# Side-chain swaps in a nanobody against bacterial ferric uptake regulation protein

Target, ferric uptake regulation protein: MLEHLKGKGLRWTRQRDVILENFIAAQKHISAQELYELVKKSSPEIGYATVYRCLNLFVDVGIAKERRFDEERVRYESAIFADHHDHLICTECGTIVEFEDERIEKLQDLIASGHGFAVTNHRLELYGKCPKCS

Starting nanobody, numbered sequentially rather than by an antibody scheme: QVQLQESGGGLVQPGGSLRLSCAASGSDFRIPAMGWYRQVPGKERELVATIFPSGNSKFADSARGRFTISRGNAKNTVYLQMNNLKPEDTAVYYCWSLYVSGRLSQTWGQGTQVTVSS

Computed backbone of the complex, before any changes:
């Protein structure tokens, strides 16, 4: 039993290494299904549920951020390698455009200061239709 | 707890080279990713390079072709060779690592200054 548990623990750890490397190397906004397809190419023994649970682990430890557009369109991005940006999100096709604008940053600071807040973080997401879907 | 020890920063002329090193220490740990970020004052930290146990690596576009990342003989040490340095490479360079010691965690070095100036 101990040898069986050690073998399972070691294999599970190796599986997490494969998933992690594929996640970090992948596109900036990736779904669990897309990551699973990448992982499957090199490690077909790794199942979808393992990939999904590993993504949740990455979110829990702060190396990934979860973006939810609805129950069926969840994307993950690397928190390690991502610049802090605001997002434009297409409600039709799910295209994500990152942006950063000093005018927005200044207004956020002004408003927060006026209310006595010492801001430590922010999140701005703008939803609409991209040029392809207009 | 895994600790990162950085070295190799300094002042260099444009076109010059520097080699940064980072060693991870601790007990009963494994490193699934290790690499470097840099930060210019007033800006967010940005990726420079990462290396994986597989030997594969990832570079920021600004570093590709000029920088290389490698592992030392002890797999818990990484080197960043920076060639053809430019003034825009001036930043504090942070070693970064993911590590497993029971659970997955991350840690950062103290930072080492790289200055590219005449």
């Amino acid at each position: 039993m101990l040898e069986h548990l050690k073998g399972k623990g070691l294999r599970w750890t190796r599986q997490r290494d494969v998933i992690l490397e594929n996640f970090i190397a992948a596109q900036k906004h990736i779904s669990a299904q897309e990551l699973y397809e990448l992982v499957k190419k090199s490690s077909p023994e790794i199942g979808y549920a393992t990939v999904y649970r590993c993504l949740n682990l990455f979110v829990d430890v702060g190396i990934a951020k979860e973006r939810r557009f609805d129950e069926e369109r969840v994307r993950y991005e690397s928190a390690i390698f991502a610049d802090h940006h605001d997002h434009l999100i297409c409600t039709e096709c799910g295209t994500i455009v990152e942006f950063e604008d000093e005018r927005i940053e200044k207004l956020q600071d002004l408003i927060a200061s006026g209310h006595g807040f010492a801001v430590t973080n922010h999140r701005l997401e703008l939803y609409g239709k991209c040029p392809k879907c207009s | 707890q895994v600790q990162l020890q950085e070295s190799g920063g300094g002042l260099v002329q444009p076109g010059g080279s520097l080699r940064l090193s980072c060693a991870a220490s601790g007990s009963d740990f494994r490193i699934p990713a290790m690499g470097w970020y840099r930060q210019v004052p007033g800006k967010e930290r940005e990726l420079v390079a990462t290396i994986f146990p597989s030997g594969n690596s990832k570079f920021a576009d600004s570093a590709r072709g000029r920088f290389t990342i490698s592992r030392g003989n002890a797999k818990n040490t990484v080197y960043l060779q920076m060639n053809n340095l430019k003034p825009e490479d001036t930043a504090v360079y942070y070693c970064w690592s993911l590590y497993v010691s029971g659970r997955l965690s991350q840690t950062w070095g103290q930072g080492t200054q790289v200055t590219v100036s005449s």

All structures and changes in binding described here are computed, and none has been checked by experiment.

## Trial 1: L104I

Binder L104, in CDR3, lies against target F58 and V61. With isoleucine there, computed binding is essentially unchanged, and leucine stays. I104 meets target W12 and I63 instead, so one set of hydrophobic contacts seems to replace another of similar worth.

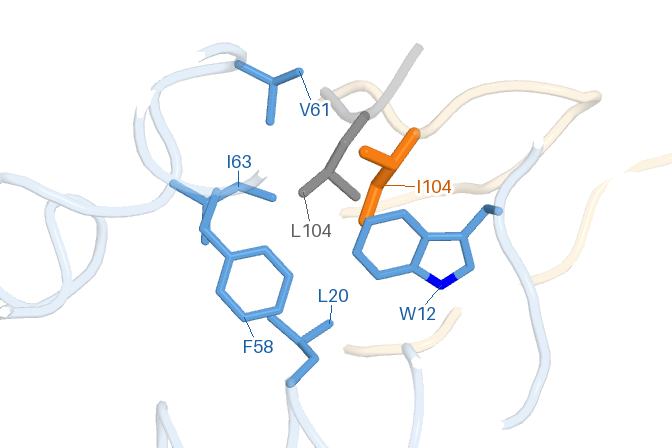
L104I beside target W12, L20, F58, V61 and I63, with the old side chain gray, the new one orange and target residues blue. Each close-up shows one of several predicted models, with close polar atoms joined by dashes; the discussion ignores those that don't recur across predictions.

## Trial 2: A33M

Binder A33, in CDR1, has no lasting contact with the target. Methionine is predicted to boost binding, and this variant becomes the best design so far. M33 reaches target L20, I24 and I80, probably filling hydrophobic space that alanine leaves empty. Binder L47, L98 and Q106 also gain contacts, while P32 and T50 lose some.

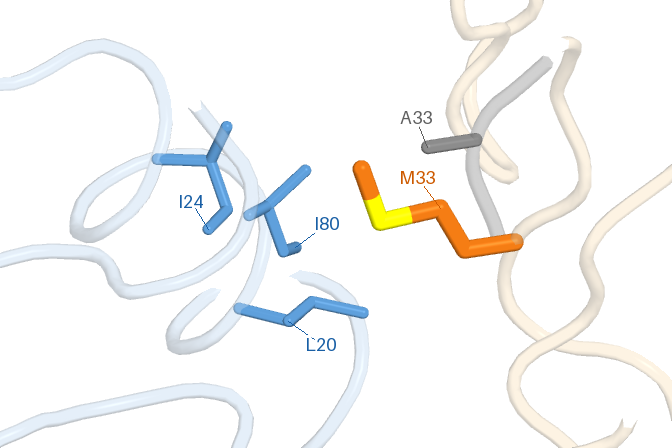
A33M with target L20, I24 and I80.

## Trial 3: Q106R

Binder Q106, in CDR3, hydrogen-bonds to the backbone of target V61 and rests on I63. The calculation has no real preference between arginine and glutamine, so Q106 remains. R106 keeps both interactions and adds target G62, apparently doing much the same job.

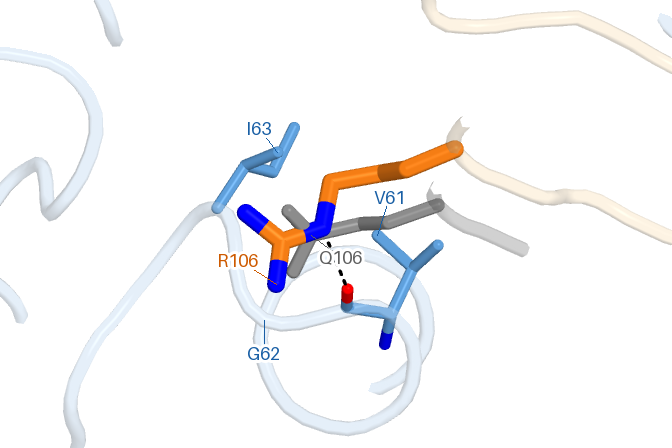
Q106R near target V61, G62 and I63.

## Trial 4: L104I

In the M33 background, binder L104 touches target L57, F58 and V61. The swap leaves expected affinity about level and is not adopted. The nanobody repositions, and I104 contacts only target W12. Binder R30 gains a hydrogen bond to the W12 backbone but nears the like-charged target R14; the gains and losses may cancel.

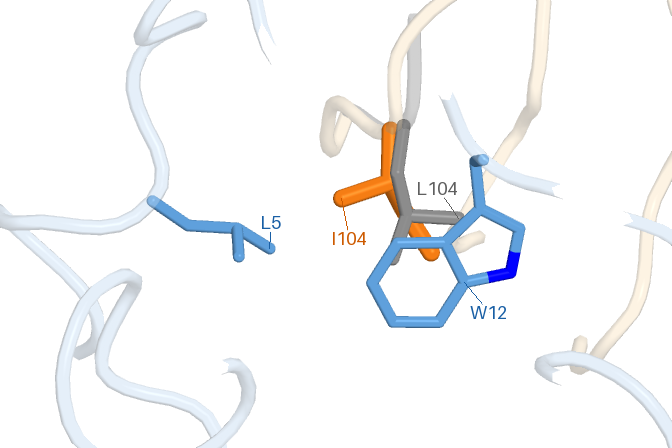
L104I with target L5 and W12, the old binder laid onto the new pose.

## Trial 5: P32V

Binder P32, in CDR1, only grazes target D17 and L20. Valine is predicted to make little difference, and proline is kept. V32 brushes those residues and W12, while the binder moves and its M33 loses target L20 and I24. Valine seems to find no substantial contact of its own.

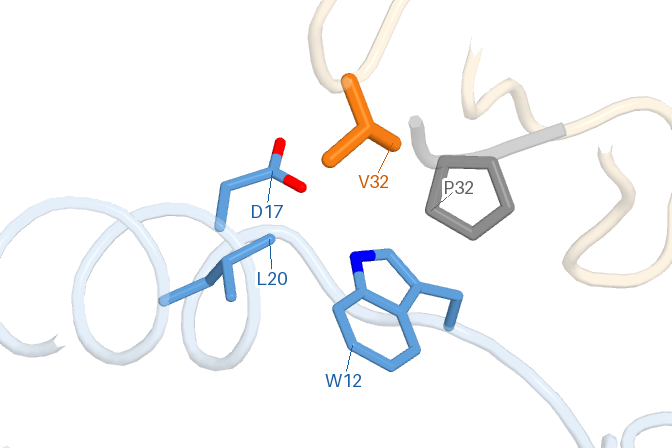
P32V alongside target W12, D17 and L20.

## Trial 6: K58M

Binder K58, in CDR2, hydrogen-bonds to the backbone of target I24 and leans on F81. Methionine is predicted to stabilize the complex and joins M33 in the best design so far. M58 gives up the hydrogen bond but contacts target I24, A25, Q27 and F81. An uncharged, flexible chain likely suits this largely nonpolar patch better than lysine. Elsewhere, binder R30 and P32 engage target W12, and V100 reaches target L10.

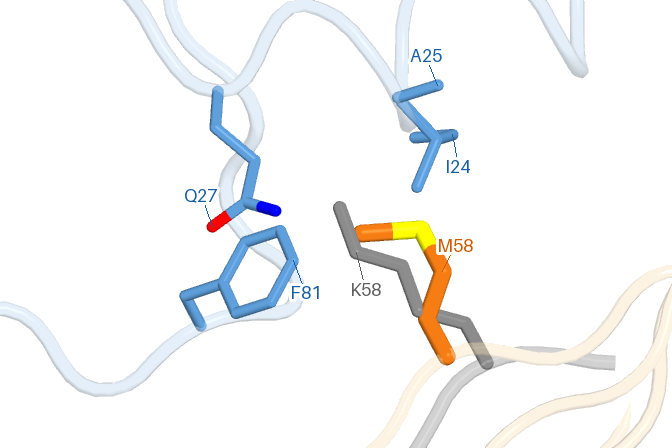
K58M among target I24, A25, Q27 and F81.

## Trial 7: Q106R

With M33 and M58 in place, binder Q106 still bonds to the target V61 backbone and touches I63. This time computed binding goes down sharply, and the swap is dropped. R106 keeps I63 but lacks the hydrogen bond. Binder V100 and L104 lose target L10 and F58, respectively, although R30 gains a salt bridge to target D17. Arginine may be tolerable only when the backbone bond survives, as in trial 3.

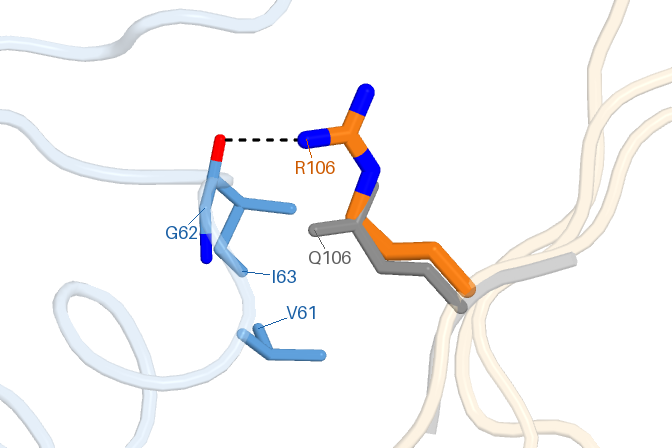
Q106R with target V61, G62 and I63.

## Trial 8: L104I

Binder L104 now sits among target W12, L57, F58 and V61. Isoleucine is strongly disfavored by the calculation, so leucine stays. I104 touches target W12, V61 and I63, but the binder is displaced: V100 loses target L10, and G102 loses its backbone hydrogen bond to that residue. Branching close to the backbone may fit poorly once CDR3 is seated this way, which would explain why earlier backgrounds tolerate the same swap.

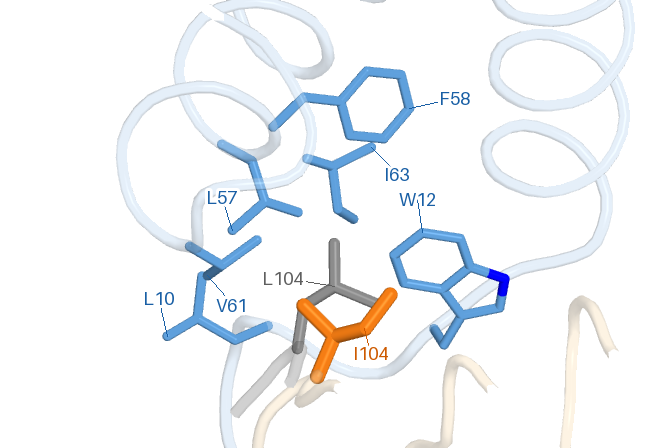
L104I amid target L10, W12, L57, F58, V61 and I63.

## Trial 9: P32S

Binder P32 rests against target W12 in the best design so far. Serine is expected to leave affinity much as it is and is not carried forward. S32 hydrogen-bonds to target D17, but binder R30 loses its bond to the W12 backbone and approaches the positive target R16. The new polar contact probably just offsets such losses.

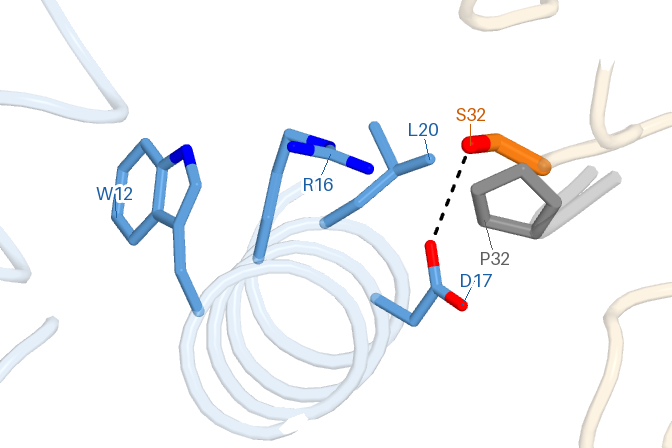
P32S near target W12, R16, D17 and L20.

## Trial 10: R103T

Binder R103, in CDR3, makes only glancing contact with target L10. Computed binding hardly moves with threonine, and arginine is retained. T103 is just as marginal, which suggests that this side chain contributes little.

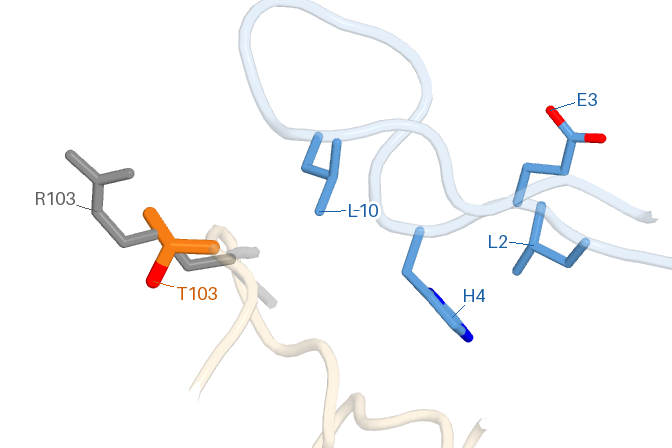
R103T with target L2, E3, H4 and L10.

## Trial 11: S54D

Binder S54, in CDR2, hydrogen-bonds to target E21. Aspartate is predicted to diminish binding greatly and is rejected. The variant cannot be placed reliably on the target, so its contacts are unknown. Repulsion is a plausible cause, since a carboxylate replaces a hydrogen-bond donor beside a glutamate.

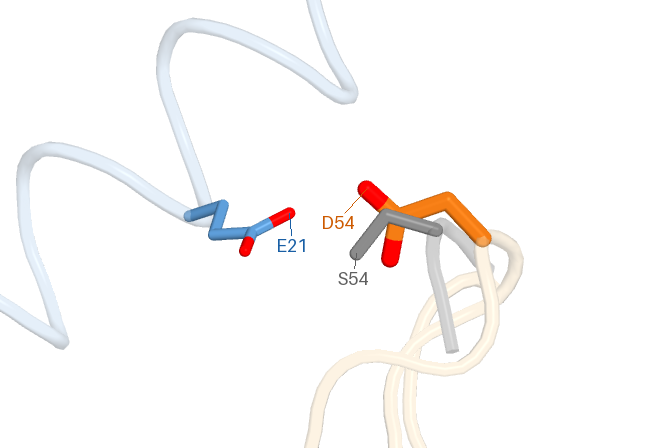
S54D and target E21, the variant laid onto the earlier design's pose.

## Trial 12: L98Y

Binder L98, in CDR3, nestles against target L20, V61 and I63. Tyrosine is predicted to destabilize the complex severely, and leucine remains. No dependable binding geometry emerges; the large ring and its hydroxyl may not fit a nonpolar site that accommodates leucine.

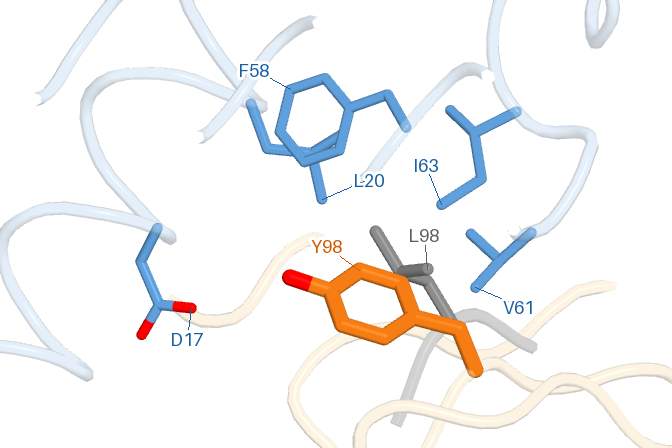
L98Y with target D17, L20, F58, V61 and I63.

## Trial 13: L98P

The same binder leucine, spanning target L20, V61 and I63, becomes proline. A large drop in affinity is expected, and the swap is discarded. P98 holds only I63, the nanobody settles differently, and its V100 loses target L10 and W12. Proline probably underfills the site and constrains the loop. Together with tyrosine, it points to a need for leucine's size and shape.

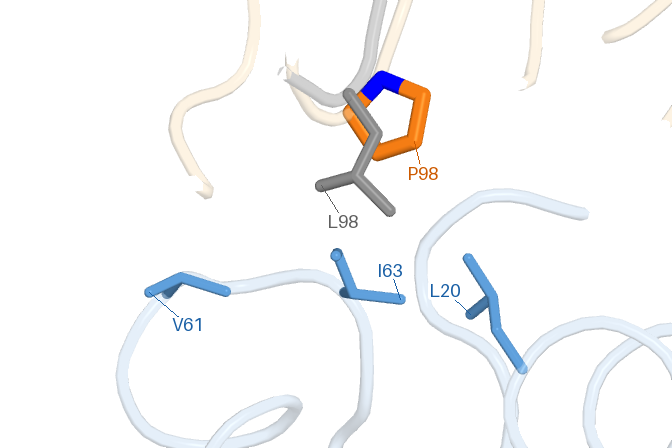
L98P beside target L20, V61 and I63.

## Trial 14: P53S

Binder P53, in CDR2, lies against target D17. The calculation favors serine, which enters the best design so far alongside M33 and M58. S53 hydrogen-bonds to D17, likely giving the carboxylate a partner that proline cannot supply. Binder M33 and N56 also gain contact with target I80 and E21, respectively.

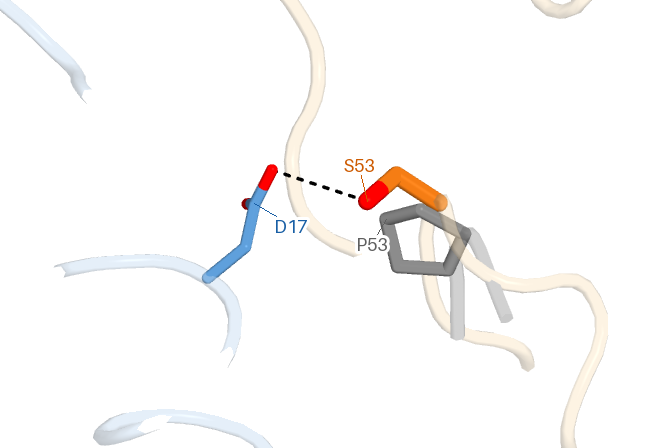
P53S with target D17.

## Trial 15: S105F

Binder S105, in CDR3, just skims target V61. Phenylalanine is predicted to have almost no effect on binding, so serine stays. F105 makes equally faint contact, and binder L104 loses target F58. The added hydrophobic bulk seems to find nothing to fill.

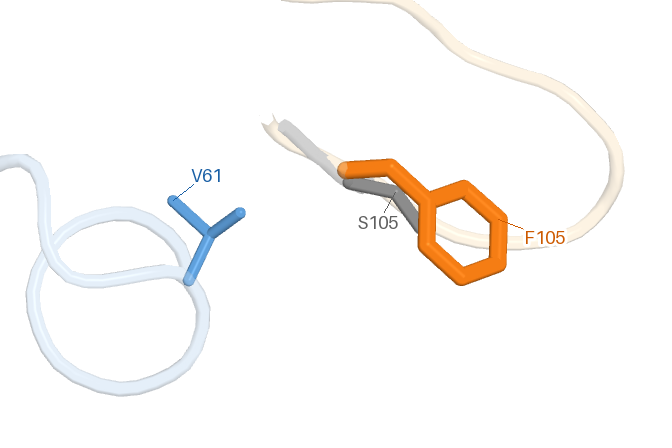
S105F near target V61.

## Trial 16: F52W

Binder F52, in CDR2, covers target E21 and I24. Computed binding falls steeply with tryptophan, and phenylalanine is kept. The modelled complex is too uncertain to assign contacts. The larger ring may crowd this helix and disturb the neighboring CDR2 hydrogen bonds.

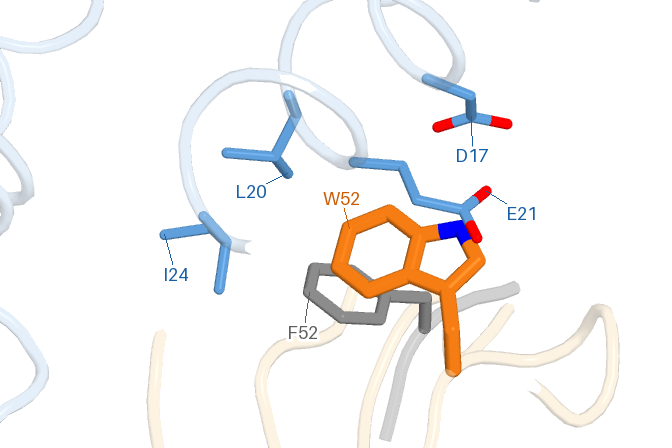
F52W with target D17, L20, E21 and I24.

## Trial 17: M33S

Binder M33 bridges target L20, I24 and I80. Serine is expected to reduce affinity substantially and is not adopted. S33 scarcely reaches L20 and misses the other two. Like the original alanine, it appears too short for this hydrophobic space.

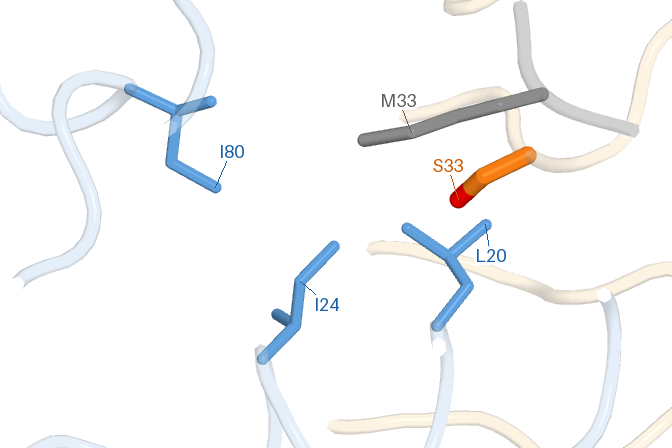
M33S with target L20, I24 and I80.

## The resulting design

The best design overall is A33M/P53S/K58M, from trial 14. It is predicted to bind far better than the starting nanobody, with a confidently modelled interface.

Final sequence: QVQLQESGGGLVQPGGSLRLSCAASGSDFRIPMMGWYRQVPGKERELVATIFSSGNSMFADSARGRFTISRGNAKNTVYLQMNNLKPEDTAVYYCWSLYVSGRLSQTWGQGTQVTVSS

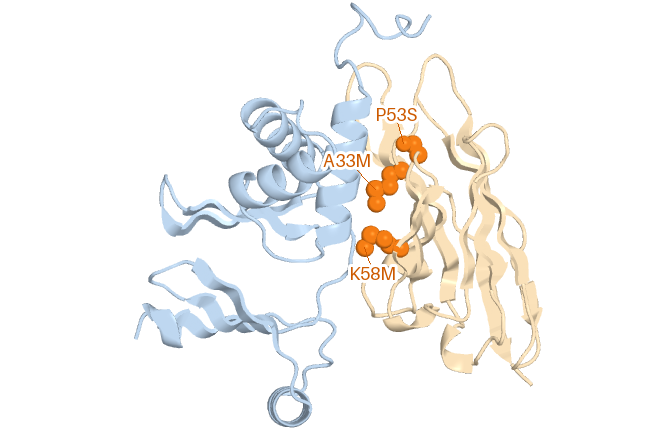
The whole final complex, with the target pale blue, the binder pale orange and side chains that differ from the start as orange spheres.

## What the predictions favor

On the target's nonpolar surface, the predictions favor well-fitted hydrophobic side chains. Binder position 33 does best with methionine reaching target L20, I24 and I80, and position 58 with methionine beside target I24 and F81. Binder F52, L98 and L104 are worth keeping: a larger ring at 52, tyrosine or proline at 98, and, once M58 is present, isoleucine at 104 all carry large predicted penalties.

At the acidic target residues D17 and E21, the predictions favor small, neutral hydrogen-bond donors, supplied by binder S53, S54 and N56. Avoid a negative charge at 54. Glutamine is the safer choice at binder 106, where it bonds to the target V61 backbone.

Binder Y37, L47 and W96 around target I80, and V100 and G102 at target L10, also support the modelled interface, though no trial swaps them. Binder positions 32, 103 and 105 tolerate the swaps tried without predicted gain. A swap that looks harmless in one background should be recomputed whenever the interface changes.